Q: The target is the Os04g0293300 protein from Oryza sativa.

Target sequence: MSTSSRPEVGRWSLAGATALVTGGSKGIGRAIVEELASFGATVHTCARNEATLNRCLEEWRAKKLAVTVSVRRVGAR

Starting binder: PNPNGEPETPEEHYEMLREMVRDNPDLARALDRAARFLRERGVDFIGLALVALRGGTMFLLALPDGSSAILLERAKTHAIRYFEIPAPQ

Predicted structure:
């Protein structure tokens, strides 16, 4: 069965993709997280500050963006 | 150590991403190859993302001048395509 391309499939070229973004809690990293998730990717990001990441998560959930986070506390090591 | 949680240099970005993919040998090797390619070309960047795609891996870079770059690597051949995308006018 041939698979036909549809305009909506082209818009969702990242649908089903997993993205990993470094430093996603603010600045450039956050912009990358939001852009990739807006194209349908499931995004995981990490940053040092847990409080900032949790605030980002609330905002991303309100926008219906599929983002998960982890905290990197490099100072412990 | 003076951790601020946000990577600033390409090497800091590679280090954080490498830890994020440490349990995925294929992605770790893809990162190593991409990093070698970018270092050889002297590419500087202030943001790094890895997108796992069917058939390959995409690296998205935010460049210091506000433009972006994409590095695509095919899983089967490891062939790399690299191109820069001017910032929107």
């Amino acid at each position: 069965m041939s698979t036909s391309s549809r305009p909506e499939v082209g818009r969702w070229s990242l649908a089903g993709a997993t993205a990993l973004v470094t430093g996603g809690s603010k600045g450039i990293g956050r912009a990358i997280v939001e852009e990739l998730a807006s194209f349908g990717a499931t995004v995981h990001t990490c940053a040092r500050n847990e409080a900032t990441l949790n605030r980002c998560l609330e905002e991303w959930r309100a926008k219906k963006l599929a983002v998960t986070v982890s905290v990197r506390r490099v100072g412990a090591r | 150590p003076n951790p601020n949680g946000e990577p600033e240099t390409p090497e800091e970005h590679y280090e954080m991403l490498r830890e994020m993919v440490r349990d995925n040998p294929d992605l770790a090797r893809a990162l190593d190859r991409a990093a070698r390619f970018l270092r050889e070309r002297g590419v500087d960047f202030i943001g790094l993302a890895l997108v796992a795609l069917r058939g390959g891996t995409m690296f998205l870079l935010a460049l210091p001048d506000g433009s972006s770059a994409i590095l695509l690597e095919r899983a089967k051949t490891h062939a790399i395509r690299y191109f820069e995308i001017p910032a929107p006018q």

All structures and binding outcomes here are computed, not measured.

Does binding rise after the binder mutations G5->E/L50->Y?

A: No, it is predicted to fall. In the binder's first strand, Y50 keeps leucine's backbone pairing and packing with target L20. Loop residue E5 only grazes target K26 and R48, and binder P3 loses its backbone hydrogen bond to R48. Replacing a flexible glycine may disturb the loop, but either mutation could be responsible.

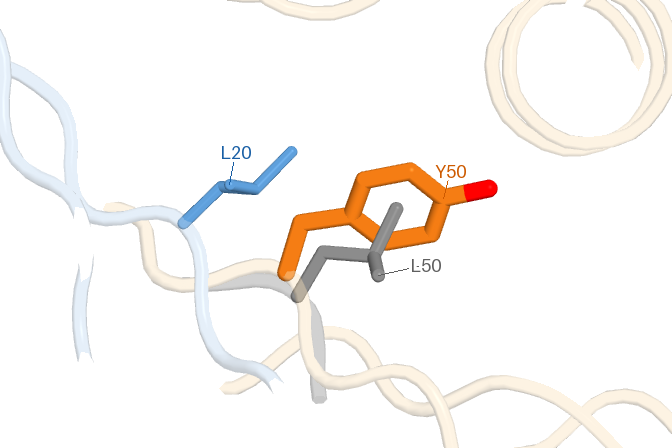
Binder L50->Y beside target L20, with the old side chain gray, the new one orange and target residues blue. Here and below, any dashes link polar atoms that lie close in one sampled model; a bond that most other predictions lack is treated as absent in the text.

Q: Is the binder improved by E19->K/L48->F/L50->P?

A: It appears not; predicted binding worsens sharply, and no reliable bound arrangement emerges. In the parent sequence, helix residue E19 forms a salt bridge with target R72, while L48 and L50 pair through their backbones with target T22 and L20. Lysine reverses the charge and proline lacks a backbone NH, so both are plausible causes.

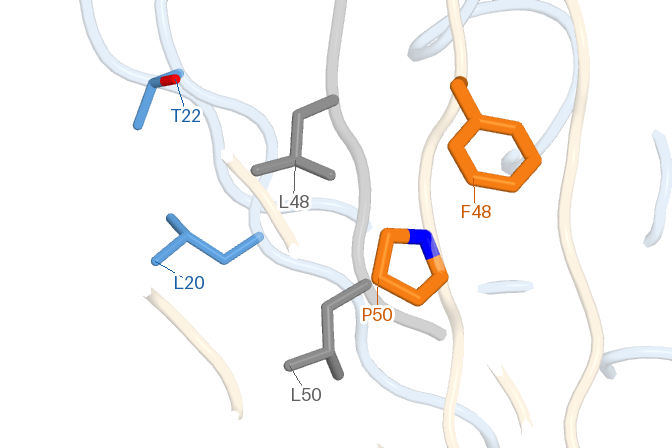
Binder L50->P and L48->F with target L20 and T22.

Q: Does the A49->M/L53->F variant improve on the parent sequence?

A: No, it's a large predicted step backward, again with no dependable model of the complex. Binder A49 had rested against target V21, and L53 had skimmed target L14 and A17. Larger side chains may crowd this strand.

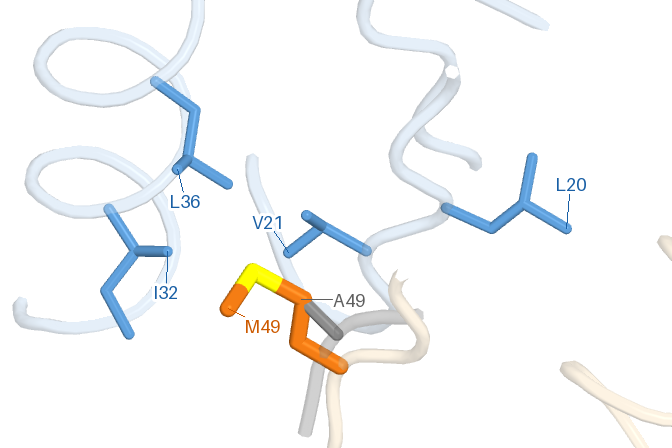
Binder A49->M with target L20, V21, I32 and L36.

Q: Which way does E12->D/P64->K shift affinity?

A: Upward; predicted affinity rises. In the binder's first helix, E12 had no lasting contact, whereas the shorter D12 sits against target V74. Loop position 64 stays off the interface. The backbone hydrogen bond to target R48 passes from binder P3 to N4, and E19's salt bridge disappears. The V74 contact may help, though neither mutation is isolated. Both enter the parent sequence.

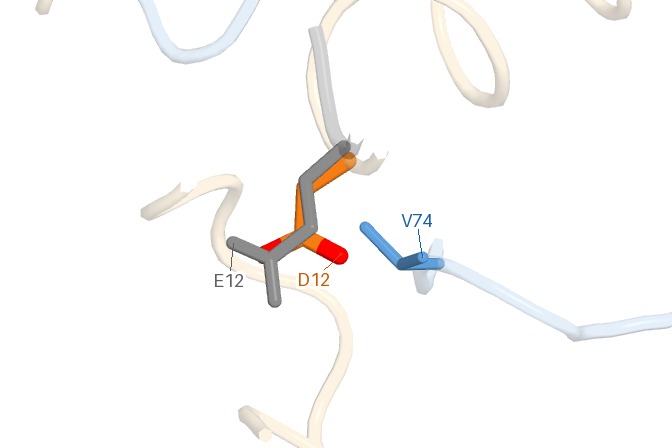
Binder E12->D beside target V74.

Q: Does binding rise with N4->F/L48->M/L63->R?

A: No, the prediction is that it falls. Binder F4 only brushes target R48, where N4 made a backbone hydrogen bond. M48 preserves the strand bonds to target T22, and position 63 makes no lasting target contact either way. The lost bond may matter, as might putting a charge in the binder's second strand.

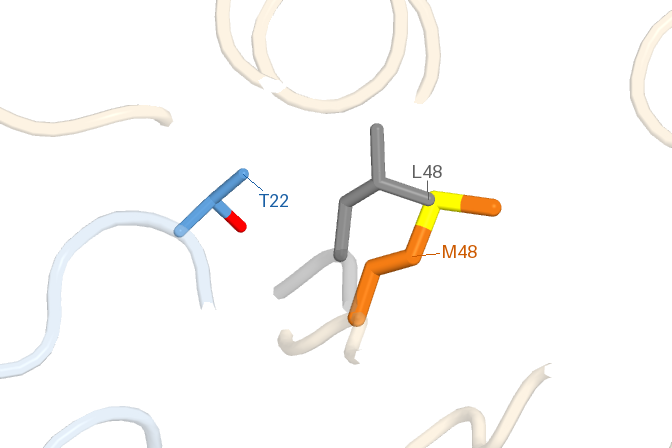
Binder L48->M beside target T22.

Q: Is the binder improved by M16->A/R22->M?

A: It appears not; predicted binding hardly changes. Helix residue M16 lay against target T22 and C46, while A16 touches T22 and R72. Binder position 22 stays out of contact. E19 regains its salt bridge as N4 loses its bond to target R48, so the changes may offset each other. The parent sequence stands.

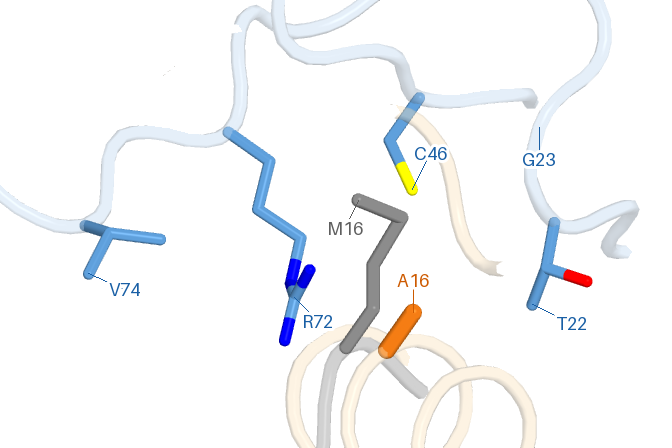
Binder M16->A with target T22, G23, C46, R72 and V74.

Q: Is L17->I/L50->I an improvement over the parent sequence?

A: No, it's a predicted step backward. Binder I17 still contacts target L20 and T22. I50 retains the backbone pairing with L20 but no longer packs against it, and N4's bond to target R48 goes. Isoleucine branches closer to the backbone than leucine, which may fit less well here.

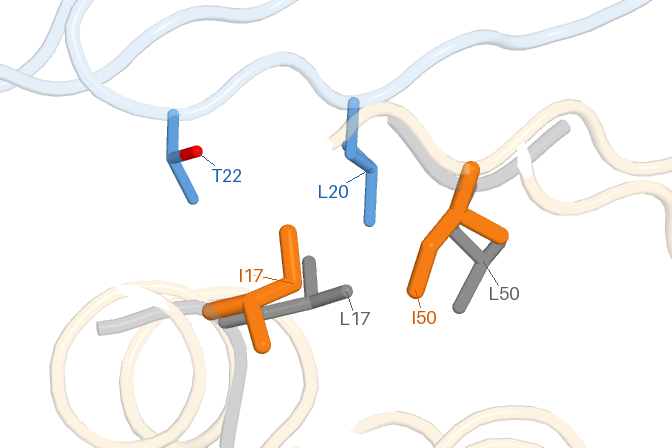
Binder L50->I and L17->I with target L20 and T22.

Q: In which direction does E6->S/V51->A move affinity?

A: Downward; predicted affinity drops steeply. Binder E6 hydrogen-bonded to the backbone of target R48, but S6 merely grazes target K26. On the strand, V51 contacted target L36, whereas A51 meets target A19. Both side chains shrink, so lost polar reach and lost hydrophobic coverage could each contribute.

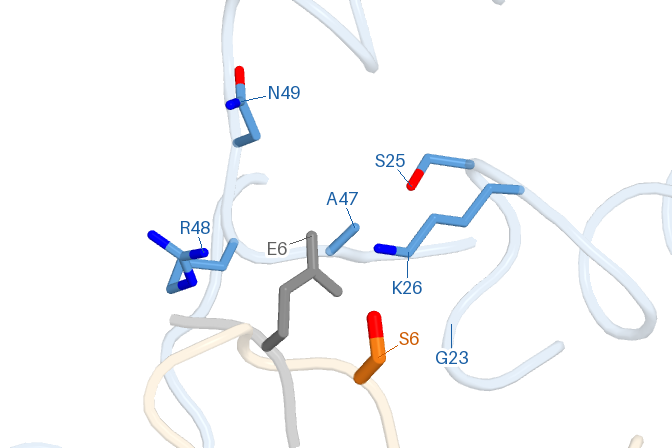
Binder E6->S with target G23, S25, K26, A47, R48 and N49.

Q: Does binding rise after M16->L/D26->Y?

A: Yes, it is predicted to rise. Binder L16 keeps methionine's contacts with target T22 and C46 and adds V74, although binder M20 leaves C46. Position 26, in the second helix, stays off the target. Leucine plausibly fills this largely nonpolar patch better, but Y26 could contribute indirectly. Both mutations are carried forward.

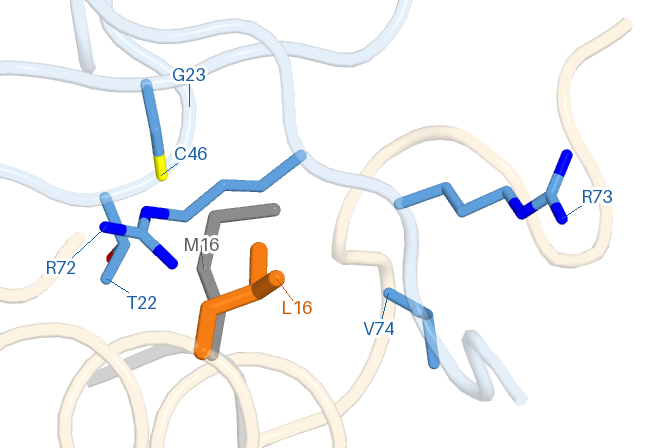
Binder M16->L with target T22, G23, C46, R72, R73 and V74.

Q: Is the binder improved by E6->D/T57->V?

A: It appears not; modelled binding worsens. Binder D6 makes the same hydrogen bond to target R48's backbone as E6, and second-strand position 57 has no stable target contact before or after. The contacts don't explain the decline.

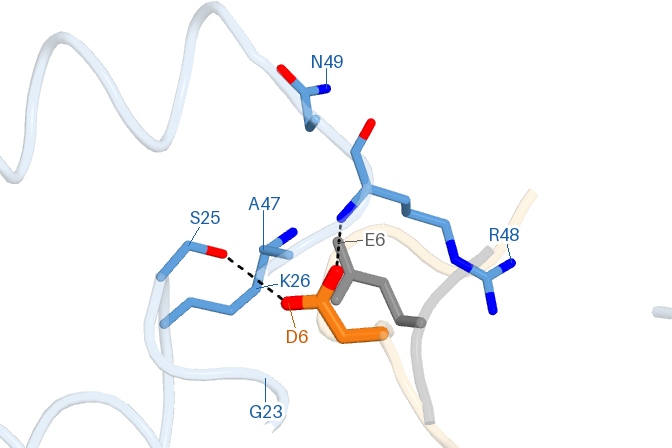
Binder E6->D with target G23, S25, K26, A47, R48 and N49.

Q: Does E6->Y/L53->A improve on the parent sequence?

A: No, it's a large step backward in the predictions. Binder Y6 trades the R48 bond for packing and backbone hydrogen bonds at target G23 and K26. A53 loses leucine's faint contacts with target L14 and A17. Binder M20 regains target C46, but D12 leaves target V74 and binder R22 nears the like-charged target R77. The bulky ring may displace the loop.

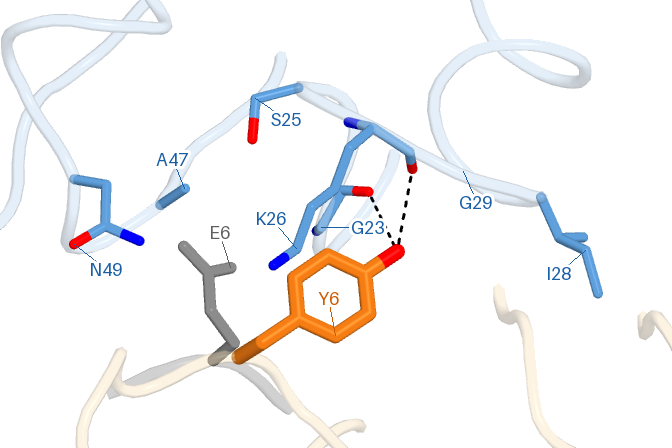
Binder E6->Y with target G23, S25, K26, I28, G29, A47 and N49.

Q: Which way does E6->D/N24->D/T57->V shift affinity?

A: Downward; affinity likely drops. Binder D6 keeps the R48 bond and adds a salt bridge to target K26, while positions 24 and 57 stay off the interface. Binder L16 and L50 also gain packing against target R72 and L20, respectively. These gains leave the drop unexplained, and adding N24->D does not rescue the earlier pair.

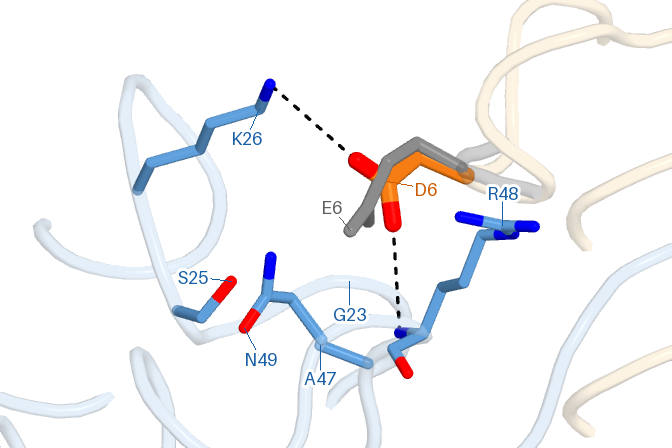
Binder E6->D among target G23, S25, K26, A47, R48 and N49.

Q: Does binding rise with G5->Q/M20->L?

A: No, it is predicted to fall sharply. Binder M20 spanned target L20, H44, T45 and R72, but leucine reaches only L20. Q5 lightly touches target R48, giving up glycine's loose approach to target R72, R73 and V74. Binder A62 gains target I28. Methionine's reach and glycine's flexibility may both be missed.

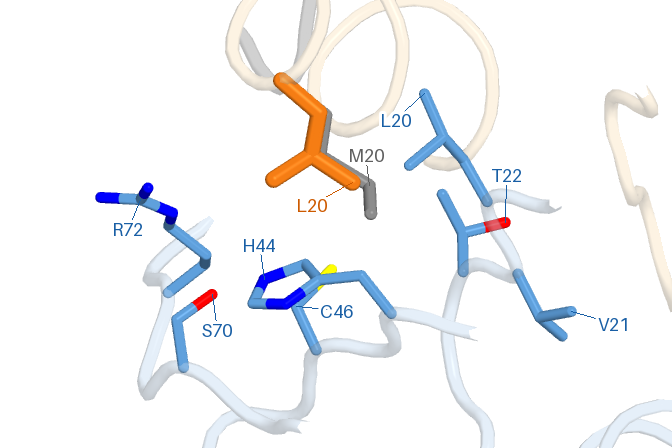
Binder M20->L with target L20, V21, T22, H44, C46, S70 and R72.

Q: Is the binder improved by E6->D/L48->I/E73->Y?

A: It appears so; predicted binding strengthens, and all three join the parent sequence. Binder D6 keeps the R48 bond and now packs against that residue too. I48 loses the strand bonds to target T22, and third-strand position 73 stays off the target. Binder P7 and H13 gain packing on T22, and L50 on target L20, while binder L17, M20 and A49 lose target L20, T45 and V21, respectively.

No single mutation earns the credit. Since E6->D fared worse alongside T57->V, either that valine was costly or the new partners compensate.

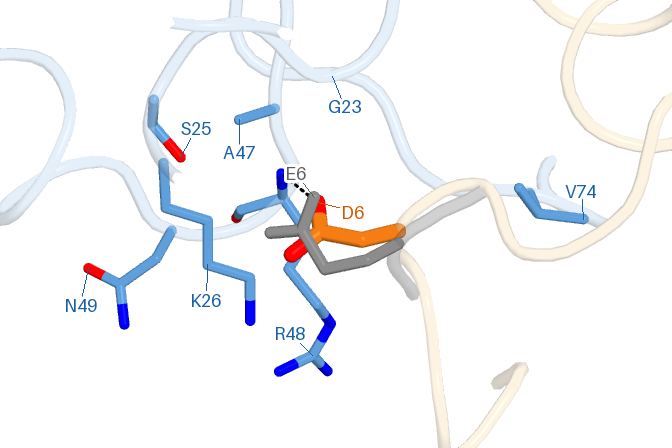
Binder E6->D with target G23, S25, K26, A47, R48, N49 and V74.

Q: Is L16->R/L60->F an improvement over the parent sequence?

A: No, it's a large predicted step backward. Binder R16 keeps target T22 but leaves C46 and V74, and brings a positive charge beside target R72, where repulsion is likely. On the second strand, F60 contacts target I32 instead of L36. Binder V51 gains target A19, but G5 loses its backbone bond with V74, and D6 lets go of R48.

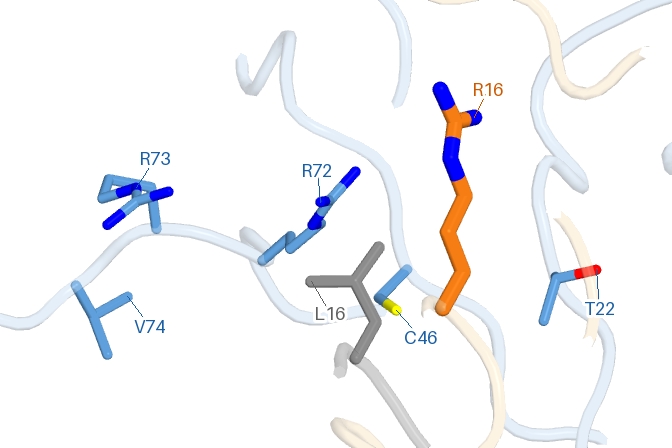
Binder L16->R with target T22, C46, R72, R73 and V74.

Q: In which direction does N4->S/H13->Y move affinity?

A: Downward; predicted affinity drops steeply. Binder S4 preserves the backbone bond to target R48. Helix residue H13 hydrogen-bonded to and packed against target T22, which Y13 only skims. D6 loses its R48 bond, and binder P7 leaves target T22 and G23. Tyrosine may be too large for histidine's site, though serine could also unsettle the loop.

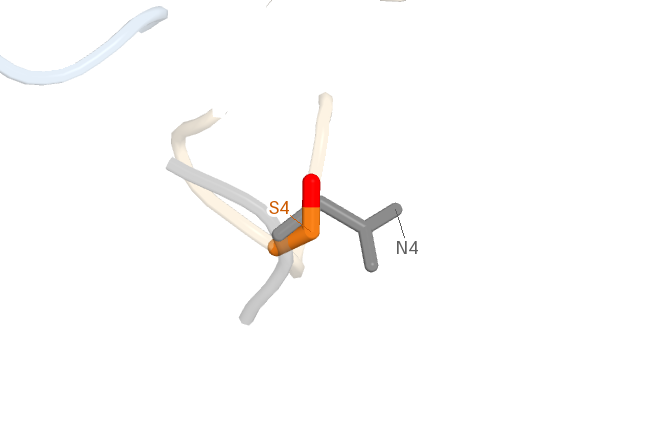
The site of binder N4->S, with no target residue close enough to be drawn.

Q: Which design is best overall?

A: The one carrying E6->D/E12->D/M16->L/D26->Y/L48->I/P64->K/E73->Y. It is predicted to bind far better than the start, with a confidently modelled interface.

Final binder: PNPNGDPETPEDHYELLREMVRDNPYLARALDRAARFLRERGVDFIGIALVALRGGTMFLLALKDGSSAILLYRAKTHAIRYFEIPAPQ

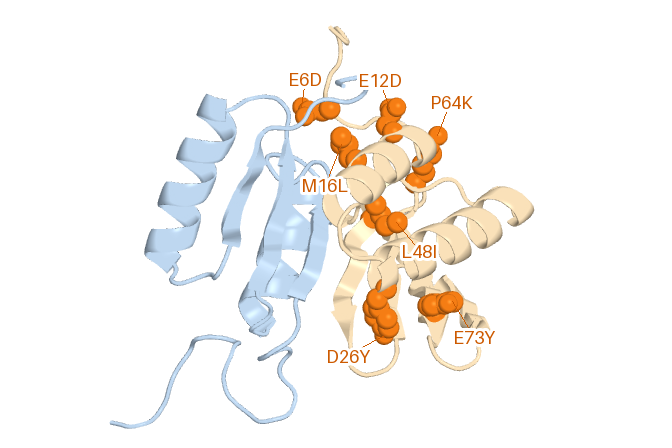
The final complex, with the target pale blue, the binder pale orange and side chains that differ from the start as orange spheres.

Q: What does this target want from a binder?

A: The predictions favor a loop, helix and strand acting together, though every trial combines mutations, so individual preferences are inferences.

In the binder's loop, they favor N4 and a flexible G5, whose backbones bond to target R48 and V74, an acidic residue at 6 reaching R48's backbone, and P7 against target T22, G23 and V74.

In the helix, they favor a short D12 by V74, H13 hydrogen-bonding to T22, and nonpolar L16 and L17 around T22. A long, flexible M20 covers target L20, H44 and R72, and E19 complements R72's charge, although that salt bridge comes and goes.

In the strands, they favor backbone pairing from L50 and A52 to target L20 and T18, a small residue at 49, and aliphatic I46 and L60 against target I28 and L36.

They disfavor positive charges at binder 16 or 19 near R72, proline in the pairing strand, tyrosine at 6 or 13, replacing G5, and shortening M20 or V51.